# An antibody Fv against the molybdopterin synthase sulfur carrier subunit

The surface this Fv covers on the Nocardioides molybdopterin synthase sulfur carrier subunit spans helices, strands and loops, and mixes hydrophobic side chains with charged ones.

Target sequence: MNETEVIRVRYWAAARSAAGVAEETVAVPGPVSLTALREELLARHPDGRLGDVVKVCSVLVGDRPVSSGDPAEVVVRPGETVEFLPPFAGG

Starting design: VH: QVQLQESGPGLVKPSETLSLTCTVSGFSITDLLWHWVRQAPGKGLEWLGVIYSRGLTFYNTPFTSRLTISVDTSKNQFSLKLSSVTAADTAVYYCARDDDDTFGHWGQGTLVTVSS VL: EIVLTQSPDFQSVTPKEKVTITCRASQSVYNFLHWYQQKPDQSPKLLIKHATTLESGIPSRFSGSGSGTDFTLTINSLEAEDAATYYCQQTLSTPYTFGQGTKLEIK

The predicted pose of the binder on its target:
């Protein structure tokens, strides 16, 4: 049983439309950057629509909103859920 | 099958709080995002905000200090409160379901008049 | 915020003719642009999603085109029931925004 070896990804609104699914899982050997996770997700959705949307999404890792900053510095661990949501107004 | 219905007082006095509830039937509120939109008489549509079922909200900029959107999953409802209202807040208020970034399901709308 | 500007604001049209309504976004919204129809005293009704995809149950005389910043709603053979106000909406980024509306009246 390897439940702690996956990251759960949930899509909302434009991201769900672009991904074509409400959620998916990514098997990982350990912690990964948000950048690396996005690259894997984009590889799974090659029609380009998800790439357009994730540029502007707000992101939750677990219950924590990811503020502006370098996504390469954001670590996502096995067992966590990452959610792509509409961006904040004015933000 | 999915139905949204707005309810609340149709008349609100200036400076008071406008309060509306959207009741959702035929679908669980926990699986999507939920929106409020309004339309002043004779005017266009104005998006007010959205709520994610776990309580995270995004409000349109002019409303950030006055608007609260909340959800009650046990009643399958979400609600809007708009404080310190003026005549400019007179409008038909709609709730809407986010169907993968489109609004495919709307309530019938309820007119709220702000008047002394 | 992303401003959507529709043209024209108003058009008086003859049945069976082709009608074109445009929507221009202040910055690229890719294909996250939708069209709604609203008749008097009714809720808006989704017509076209993601710029070009016809919503289920909408007559095929409606079509959408464009991407990025310039979008068009076309009614290829206008019927009397198409008299309404039409709105474009972008959902790429919050705040979600609507165009100011285009009112179509029958001749």
């Amino acid at each position: 049983m390897n439940e702690t070896e996956v990251i759960r990804v949930r899509y909302w609104a434009a991201a769900r439309s672009a991904a074509g699914v409400a959620e998916e899982t990514v098997a990982v050997p350990g912690p990964v950057s948000l950048t690396a996770l996005r690259e894997e997700l984009l590889a799974r959705h090659p029609d380009g629509r998800l790439g357009d949307v994730v540029k502007v999404c707000s992101v939750l890792v677990g219950d924590r909103p990811v503020s502006s900053g370098d996504p390469a510095e954001v670590v996502v661990r096995p067992g966590e859920t990452v959610e792509f949501l509409p961006p904040f107004a004015g933000g | 099958q999915v139905q949204l219905q707005e309810s609340g007082p149709g008349l609100v006095k200036p400076s008071e709080t406008l309060s509306l509830t959207c009741t959702v039937s035929g679908f669980s509120i926990t699986d999507l995002l939920w929106h409020w939109v309004r339309q002043a008489p004779g005017k266009g549509l104005e998006w007010l905000g959205v709520i994610y079922s776990r309580g995270l909200t995004f409000y349109n900029t002019p409303f950030t200090s006055r608007l609260t959107i909340s959800v009650d999953t046990s009643k399958n409802q979400f609600s809007l409160k708009l404080s310190s209202v003026t005549a400019a807040d007179t409008a038909v208020y709609y709730c809407a379901r986010d169907d993968d970034d489109t609004f495919g399901h709307w309530g019938q709308g309820t007119l709220v008049t702000v008047s002394s | 915020e992303i401003v959507l500007t529709q043209s024209p604001d108003f058009q008086s049209v003859t049945p069976k003719e082709k009608v074109t309504i445009t929507c221009r976004a202040s910055q690229s919204v890719y294909n996250f642009l939708h069209w709604y129809q609203q008749k008097p005293d009714q809720s808006p009704k989704l017509l076209i999603k993601h710029a070009t995809t016809l919503e289920s149950g909408i007559p095929s005389r409606f079509s959408g085109s464009g991407s990025g910043t310039d979008f068009t709603l076309t009614i290829n053979s206008l019927e009397a029931e198409d008299a309404a106000t039409y709105y474009c909406q972008q959902t790429l980024s919050t705040p979600y925004t609507f165009g100011q509306g285009t009112k179509l009246e029958i001749k």

Target helices contribute A14, R16, S17, A18, R49, D52, V53 and V56; strands supply R10, W12, L60, E83 and L85; and loops add A13, G62, D63 and P86 to A89. Binder residues are marked VH or VL, and numbering is sequential along each chain. All structures and outcomes here come from computation, not measurement. Each round edits the best design so far, the incumbent.

## Round 1: VL Y96S

The binder carrying VL Y96S is predicted to underperform the incumbent. The tyrosine, in CDR-L3, only grazes target A13 and P86, yet the serine variant cannot be placed reliably. The ring may fill space that a small side chain leaves empty.

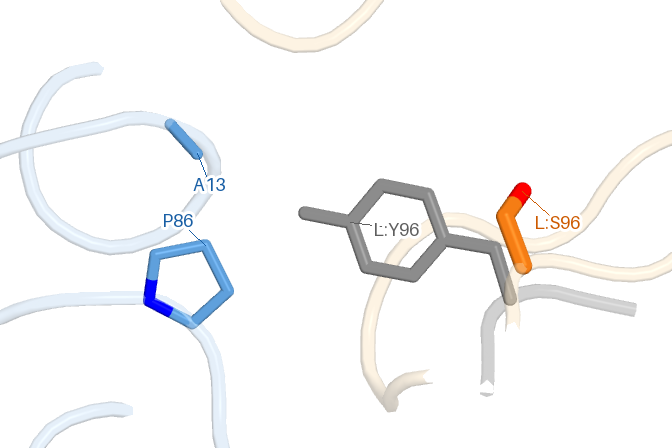
VL Y96S near target A13 and P86, with the old side chain gray, the new one orange and target residues blue. Throughout, dashed lines are the polar contacts of just the one model drawn; the text counts only contacts that most of the models share.

## Round 2: VH D31G/VL Y96T

With VH D31G/VL Y96T, predicted binding goes down. In the incumbent, VH D31 of CDR-H1 makes a backbone hydrogen bond to target R16, and VL Y96 lies beside A13 and P86. The variant has no dependable pose, and either edit could be responsible.

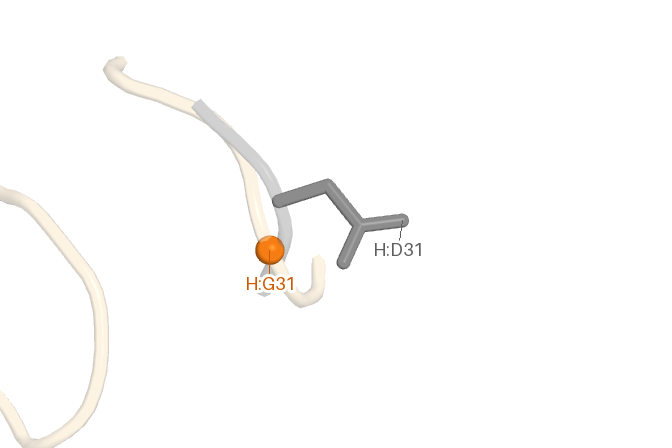
VH D31G, with no target residue close enough to be drawn.

## Round 3: VH D100L

In modelled binding, the VH D100L variant is impaired. The CDR-H3 aspartate rests against target R16 and S17, whereas leucine yields no trustworthy complex. A bulky hydrophobic group plausibly suits this polar stretch of helix poorly.

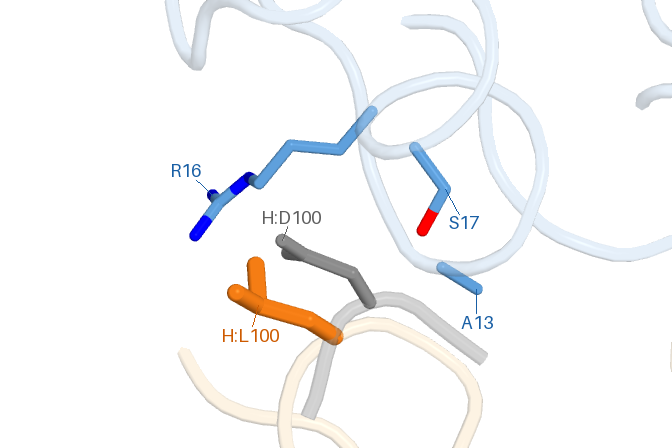
VH D100L with target A13, R16 and S17.

## Round 4: VL F32N

The edit is VL F32N, and expected affinity worsens. The CDR-L1 phenylalanine lies against target A14 and V53, a nonpolar patch that a smaller, polar asparagine probably cannot cover. The variant's own contacts remain uncertain.

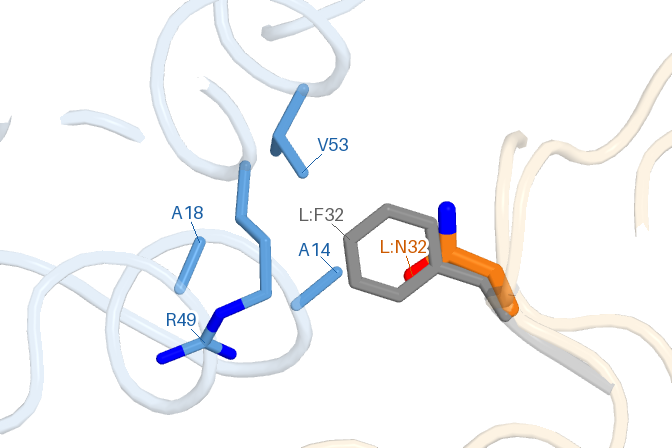
VL F32N laid onto the earlier design's pose, with target A14, A18, R49 and V53.

## Round 5: VL L92V

Carrying VL L92V, the binder falls short of the incumbent in predicted binding. The CDR-L3 leucine packs against target V56. Valine is shorter and branches nearer the backbone, but without a reliable pose the cause of the loss is unclear.

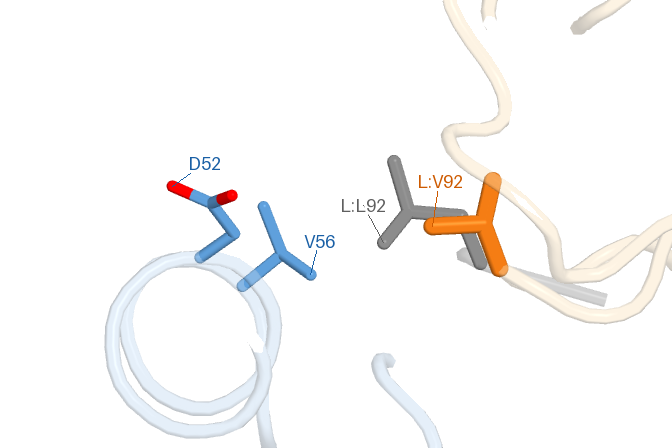
VL L92V with target D52 and V56.

## Round 6: VL Y30K/VL P95Q

Computed binding drops with VL Y30K/VL P95Q. Beforehand, VL Y30 leans on target D52 and VL P95 brushes A89. Lysine could in principle pair with D52, but no credible complex emerges. Losing either the aromatic ring or the proline's constraint on CDR-L3 might account for this.

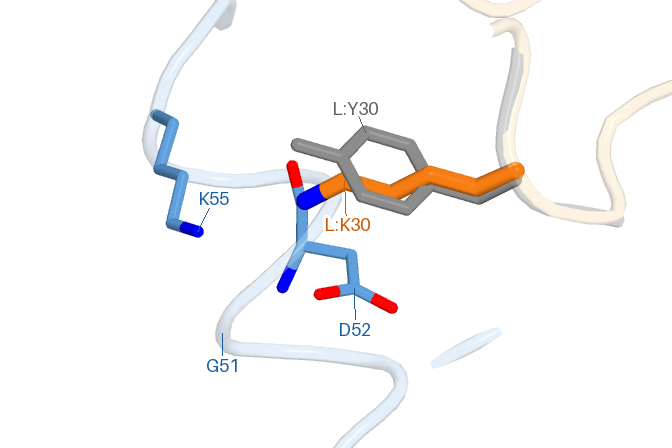
VL Y30K laid onto the earlier design's pose, with target G51, D52 and K55.

## Round 7: VH D100P/VL L92A

In predicted binding, the VH D100P/VL L92A variant is essentially unchanged. Where aspartate lay against target R16 and S17, proline packs against A13 and R16 and makes a backbone hydrogen bond to S17. VL A92 gives up most of leucine's contact with V56, while VH V50 gains packing against F88 and VL H50 against S17. Gains and losses may cancel, and neither edit is kept.

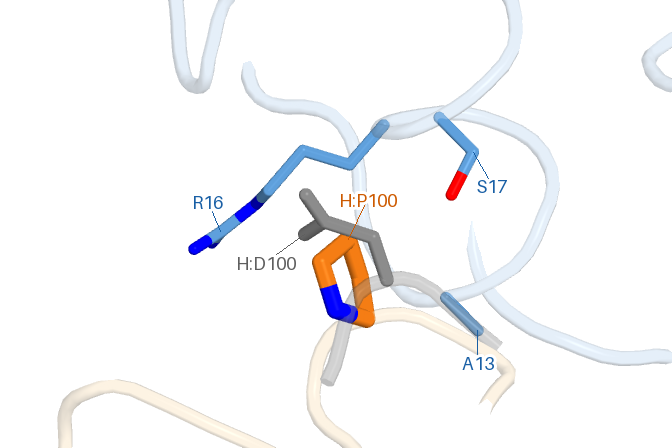
VH D100P with target A13, R16 and S17.

## Round 8: VL Y96T

With VL Y96T alone, expected affinity worsens. The light contact with target A13 and P86 again gives way to an uncertain pose. Serine and threonine both retain a hydroxyl, which suggests that tyrosine's bulk or reach is what matters.

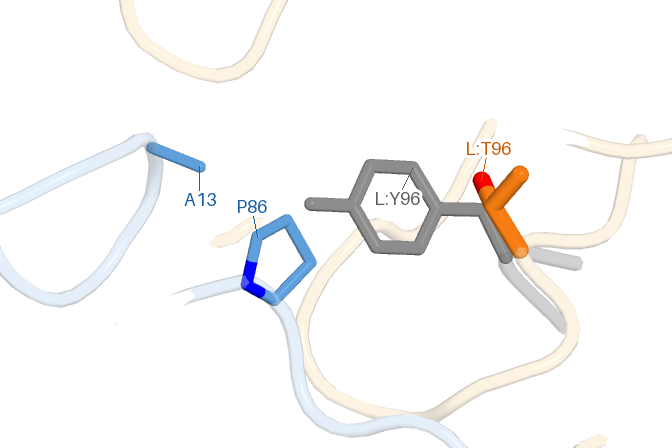
VL Y96T with target A13 and P86.

## Round 9: VH D98L/VL N31E

The binder carrying VH D98L/VL N31E roughly matches the incumbent in predicted binding. VH L98 rests on target A13, as the aspartate does. VL N31 scarcely reaches target R49, whereas glutamate packs against it and forms a salt bridge, and VH D31 gains another with R10. These contacts bring no clear net benefit, so the starting design remains the incumbent.

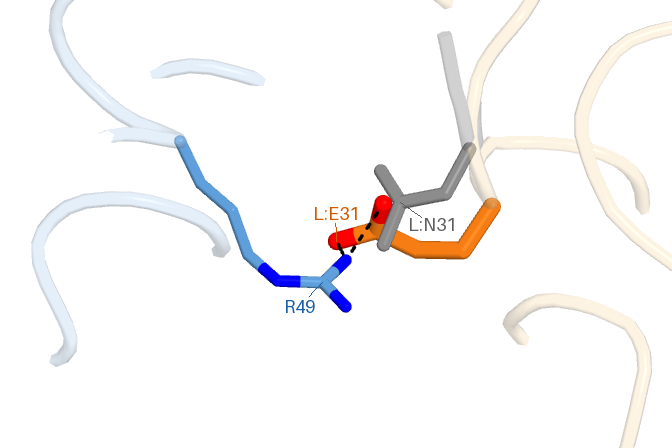
VL N31E with target R49.

## Round 10: VH R54H/VL Y30E

Under VH R54H/VL Y30E, modelled binding goes down. VH R54, in CDR-H2, forms salt bridges with target D63 and E83, which a shorter, mostly neutral histidine is unlikely to sustain. VL Y30E would also set an acid beside target D52. Both explanations are inferences, since the edits come together and the variant has no settled pose.

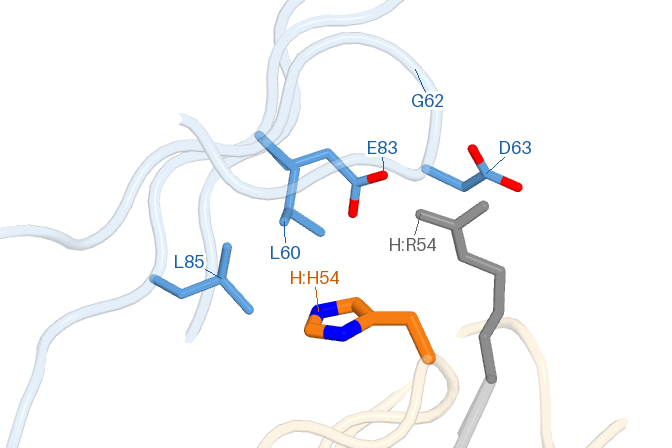
VH R54H with target L60, G62, D63, E83 and L85.

## Round 11: VL N31D

In computed binding, the VL N31D variant is improved. A marginal contact between CDR-L1 and target R49 becomes a salt bridge. Aspartate adds charge while keeping nearly the shape of asparagine, which probably explains the gain. Glutamate also bridges to R49 in round 9, where its extra length or the accompanying edit may offset the benefit. This variant becomes the incumbent.

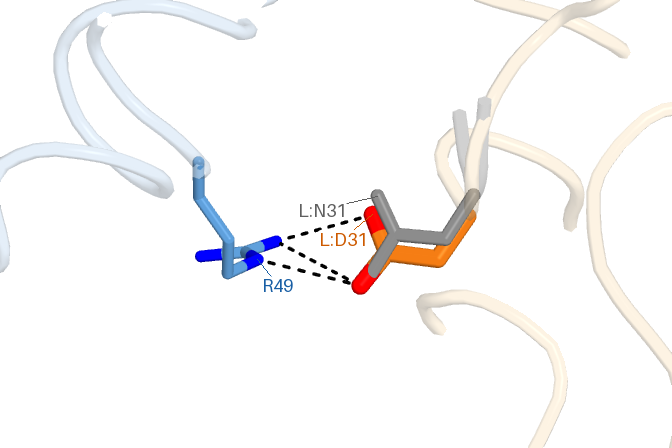
VL N31D with target R49.

## Round 12: VH L32N/VH D101T

The edits are VH L32N/VH D101T, and predicted affinity worsens. VH L32 only skims target W12 and R16, while VH D101 sits against A13 and A14 and hydrogen bonds to S17. Disturbing that CDR-H3 fit is a plausible cause, but the variant cannot be placed with confidence and neither edit is tested alone.

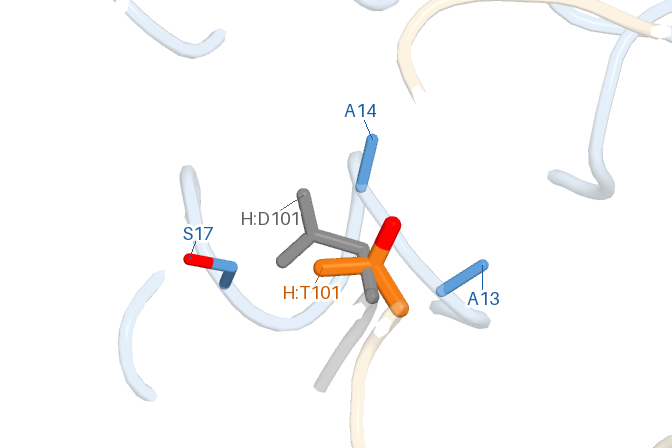
VH D101T with target A13, A14 and S17.

## Round 13: VH L56I

With VH L56I, the binder is predicted to be about level with the incumbent. Leucine contacts target F88, and isoleucine contacts both F88 and L60. This hydrophobic patch appears to accept either isomer, and leucine is retained.

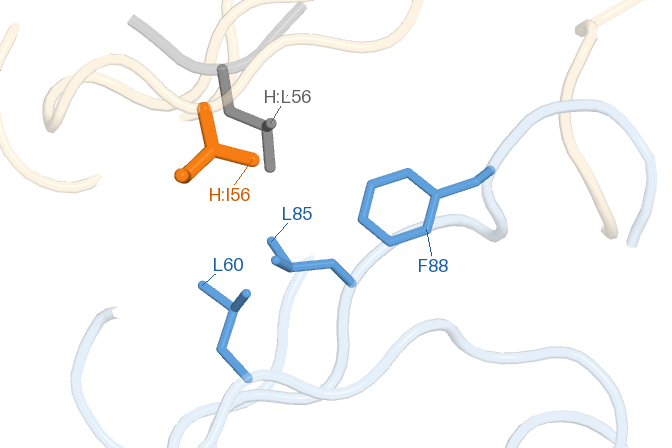
VH L56I with target L60, L85 and F88.

## Round 14: VH L32T

With VH L32T, predicted binding goes up sharply. Threonine, like leucine, only grazes target W12 and R16, so its own contacts do not explain the gain. Elsewhere, VH D31 regains its backbone hydrogen bond to R16 and VH D98 its packing against A13, both seen in the starting design. The small, branched side chain may help the neighbouring loops settle. The edit is carried forward.

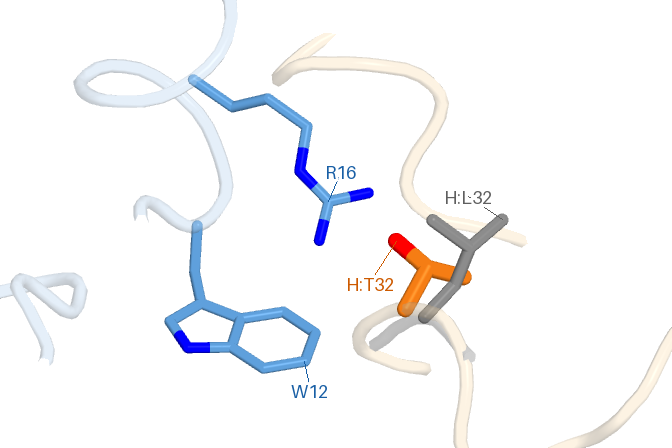
VH L32T with target W12 and R16.

## Round 15: VH S53Y/VL L92T

In modelled binding, the VH S53Y/VL L92T variant is improved. VH S53 has no consistent target contact, whereas tyrosine just reaches R10 and W12, and adjacent VH Y52 gains packing against L60. At VL 92, leucine's packing against target V53 and V56 fades to a light touch. A better fit of CDR-H2 on the strands may outweigh this, though neither edit can be credited separately. Both enter the incumbent.

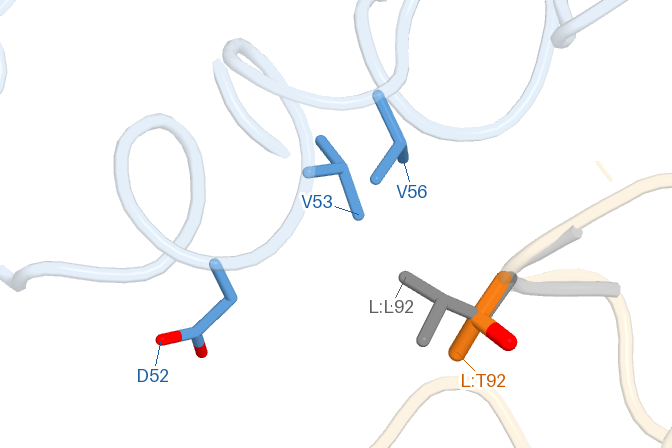
VL L92T with target D52, V53 and V56.

## Round 16: VH F58S

The edit is VH F58S, and expected affinity is about maintained. Serine keeps phenylalanine's contact with target F88 and adds a hydrogen bond to the backbone of P87, perhaps compensating for the lost ring. The incumbent stands.

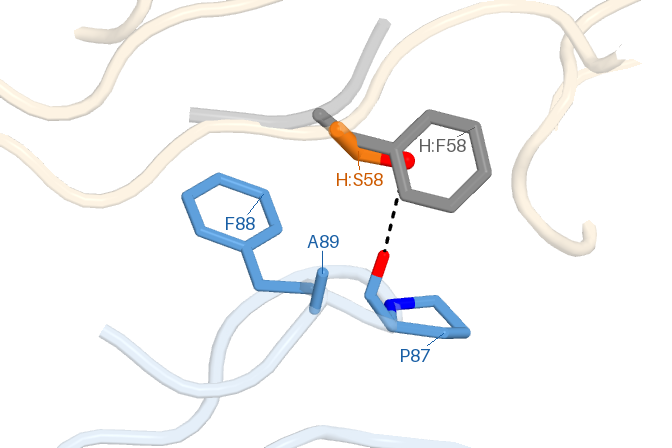
VH F58S with target P87, F88 and A89.

## Round 17: VL Y30I

The binder carrying VL Y30I trails the incumbent in predicted binding. Both side chains lie against target D52, so the contacts do not explain the difference. A flat ring with a hydroxyl may suit this charged neighbour better than a branched hydrocarbon does.

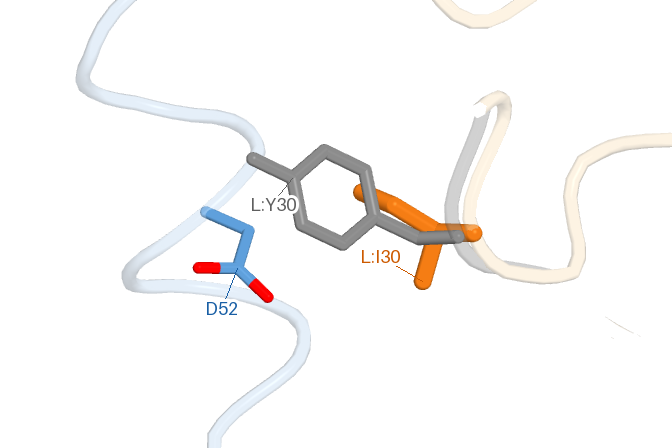
VL Y30I with target D52.

## Round 18: VH D101E/VL S93D

With VH D101E/VL S93D, computed binding falls steeply. VH D101 fits against target A13 and A14 while hydrogen bonding to S17, and VL S93 brushes P87. The variant gives no reliable complex. Glutamate may be too long for the first site, or a new charge unwelcome at the second, and both edits are discarded.

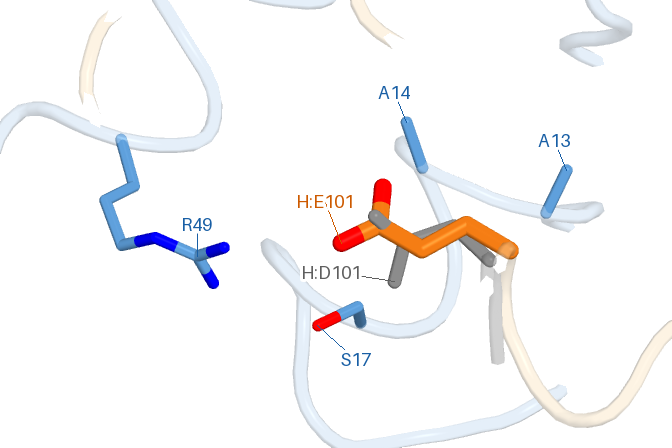
VH D101E with target A13, A14, S17 and R49.

## What this target wants from a binder

The best design comes from round 15 and carries VH L32T/VH S53Y/VL N31D/VL L92T. It ranks far above the start in predicted binding, and its interface is modelled with confidence.

Final design: VH: QVQLQESGPGLVKPSETLSLTCTVSGFSITDTLWHWVRQAPGKGLEWLGVIYYRGLTFYNTPFTSRLTISVDTSKNQFSLKLSSVTAADTAVYYCARDDDDTFGHWGQGTLVTVSS VL: EIVLTQSPDFQSVTPKEKVTITCRASQSVYDFLHWYQQKPDQSPKLLIKHATTLESGIPSRFSGSGSGTDFTLTINSLEAEDAATYYCQQTTSTPYTFGQGTKLEIK

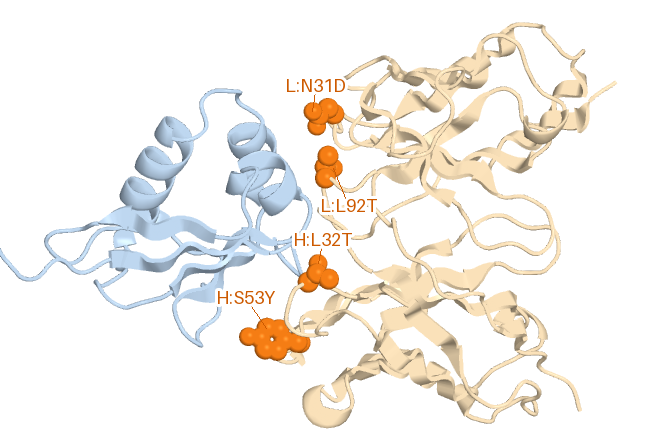
The final complex, with the target pale blue, the binder pale orange and side chains that differ from the start as orange spheres.

The predictions favor hydrophobic and aromatic cover over the target's strands and C-terminal loop. VH L33 meets W12 and P86, VH Y52 meets W12, L60 and L85, and VH V50, VH L56 and VH F58 gather around F88. Isoleucine is tolerated at VH 56 and serine at VH 58. On the helices, they favor aromatic rings at VL 32, against A14, A18, R49 and V53, and at VL 30, against D52.

Complementary polar groups complete the modelled interface. VH R54 pairs with target D63 and E83, and VL D31 with R49. VH D101 and VL H50 hydrogen bond to S17, and VL T94 to the backbone of P87. Positions with little direct contact also count, with threonine preferred at VH 32 and tyrosine at VL 96.

The predictions disfavor small polar replacements at VL 32 and VL 96, isoleucine at VL 30, leucine at VH 100 and valine at VL 92. Replacing VH R54 or VH D101 also looks risky, although that evidence comes only from paired edits.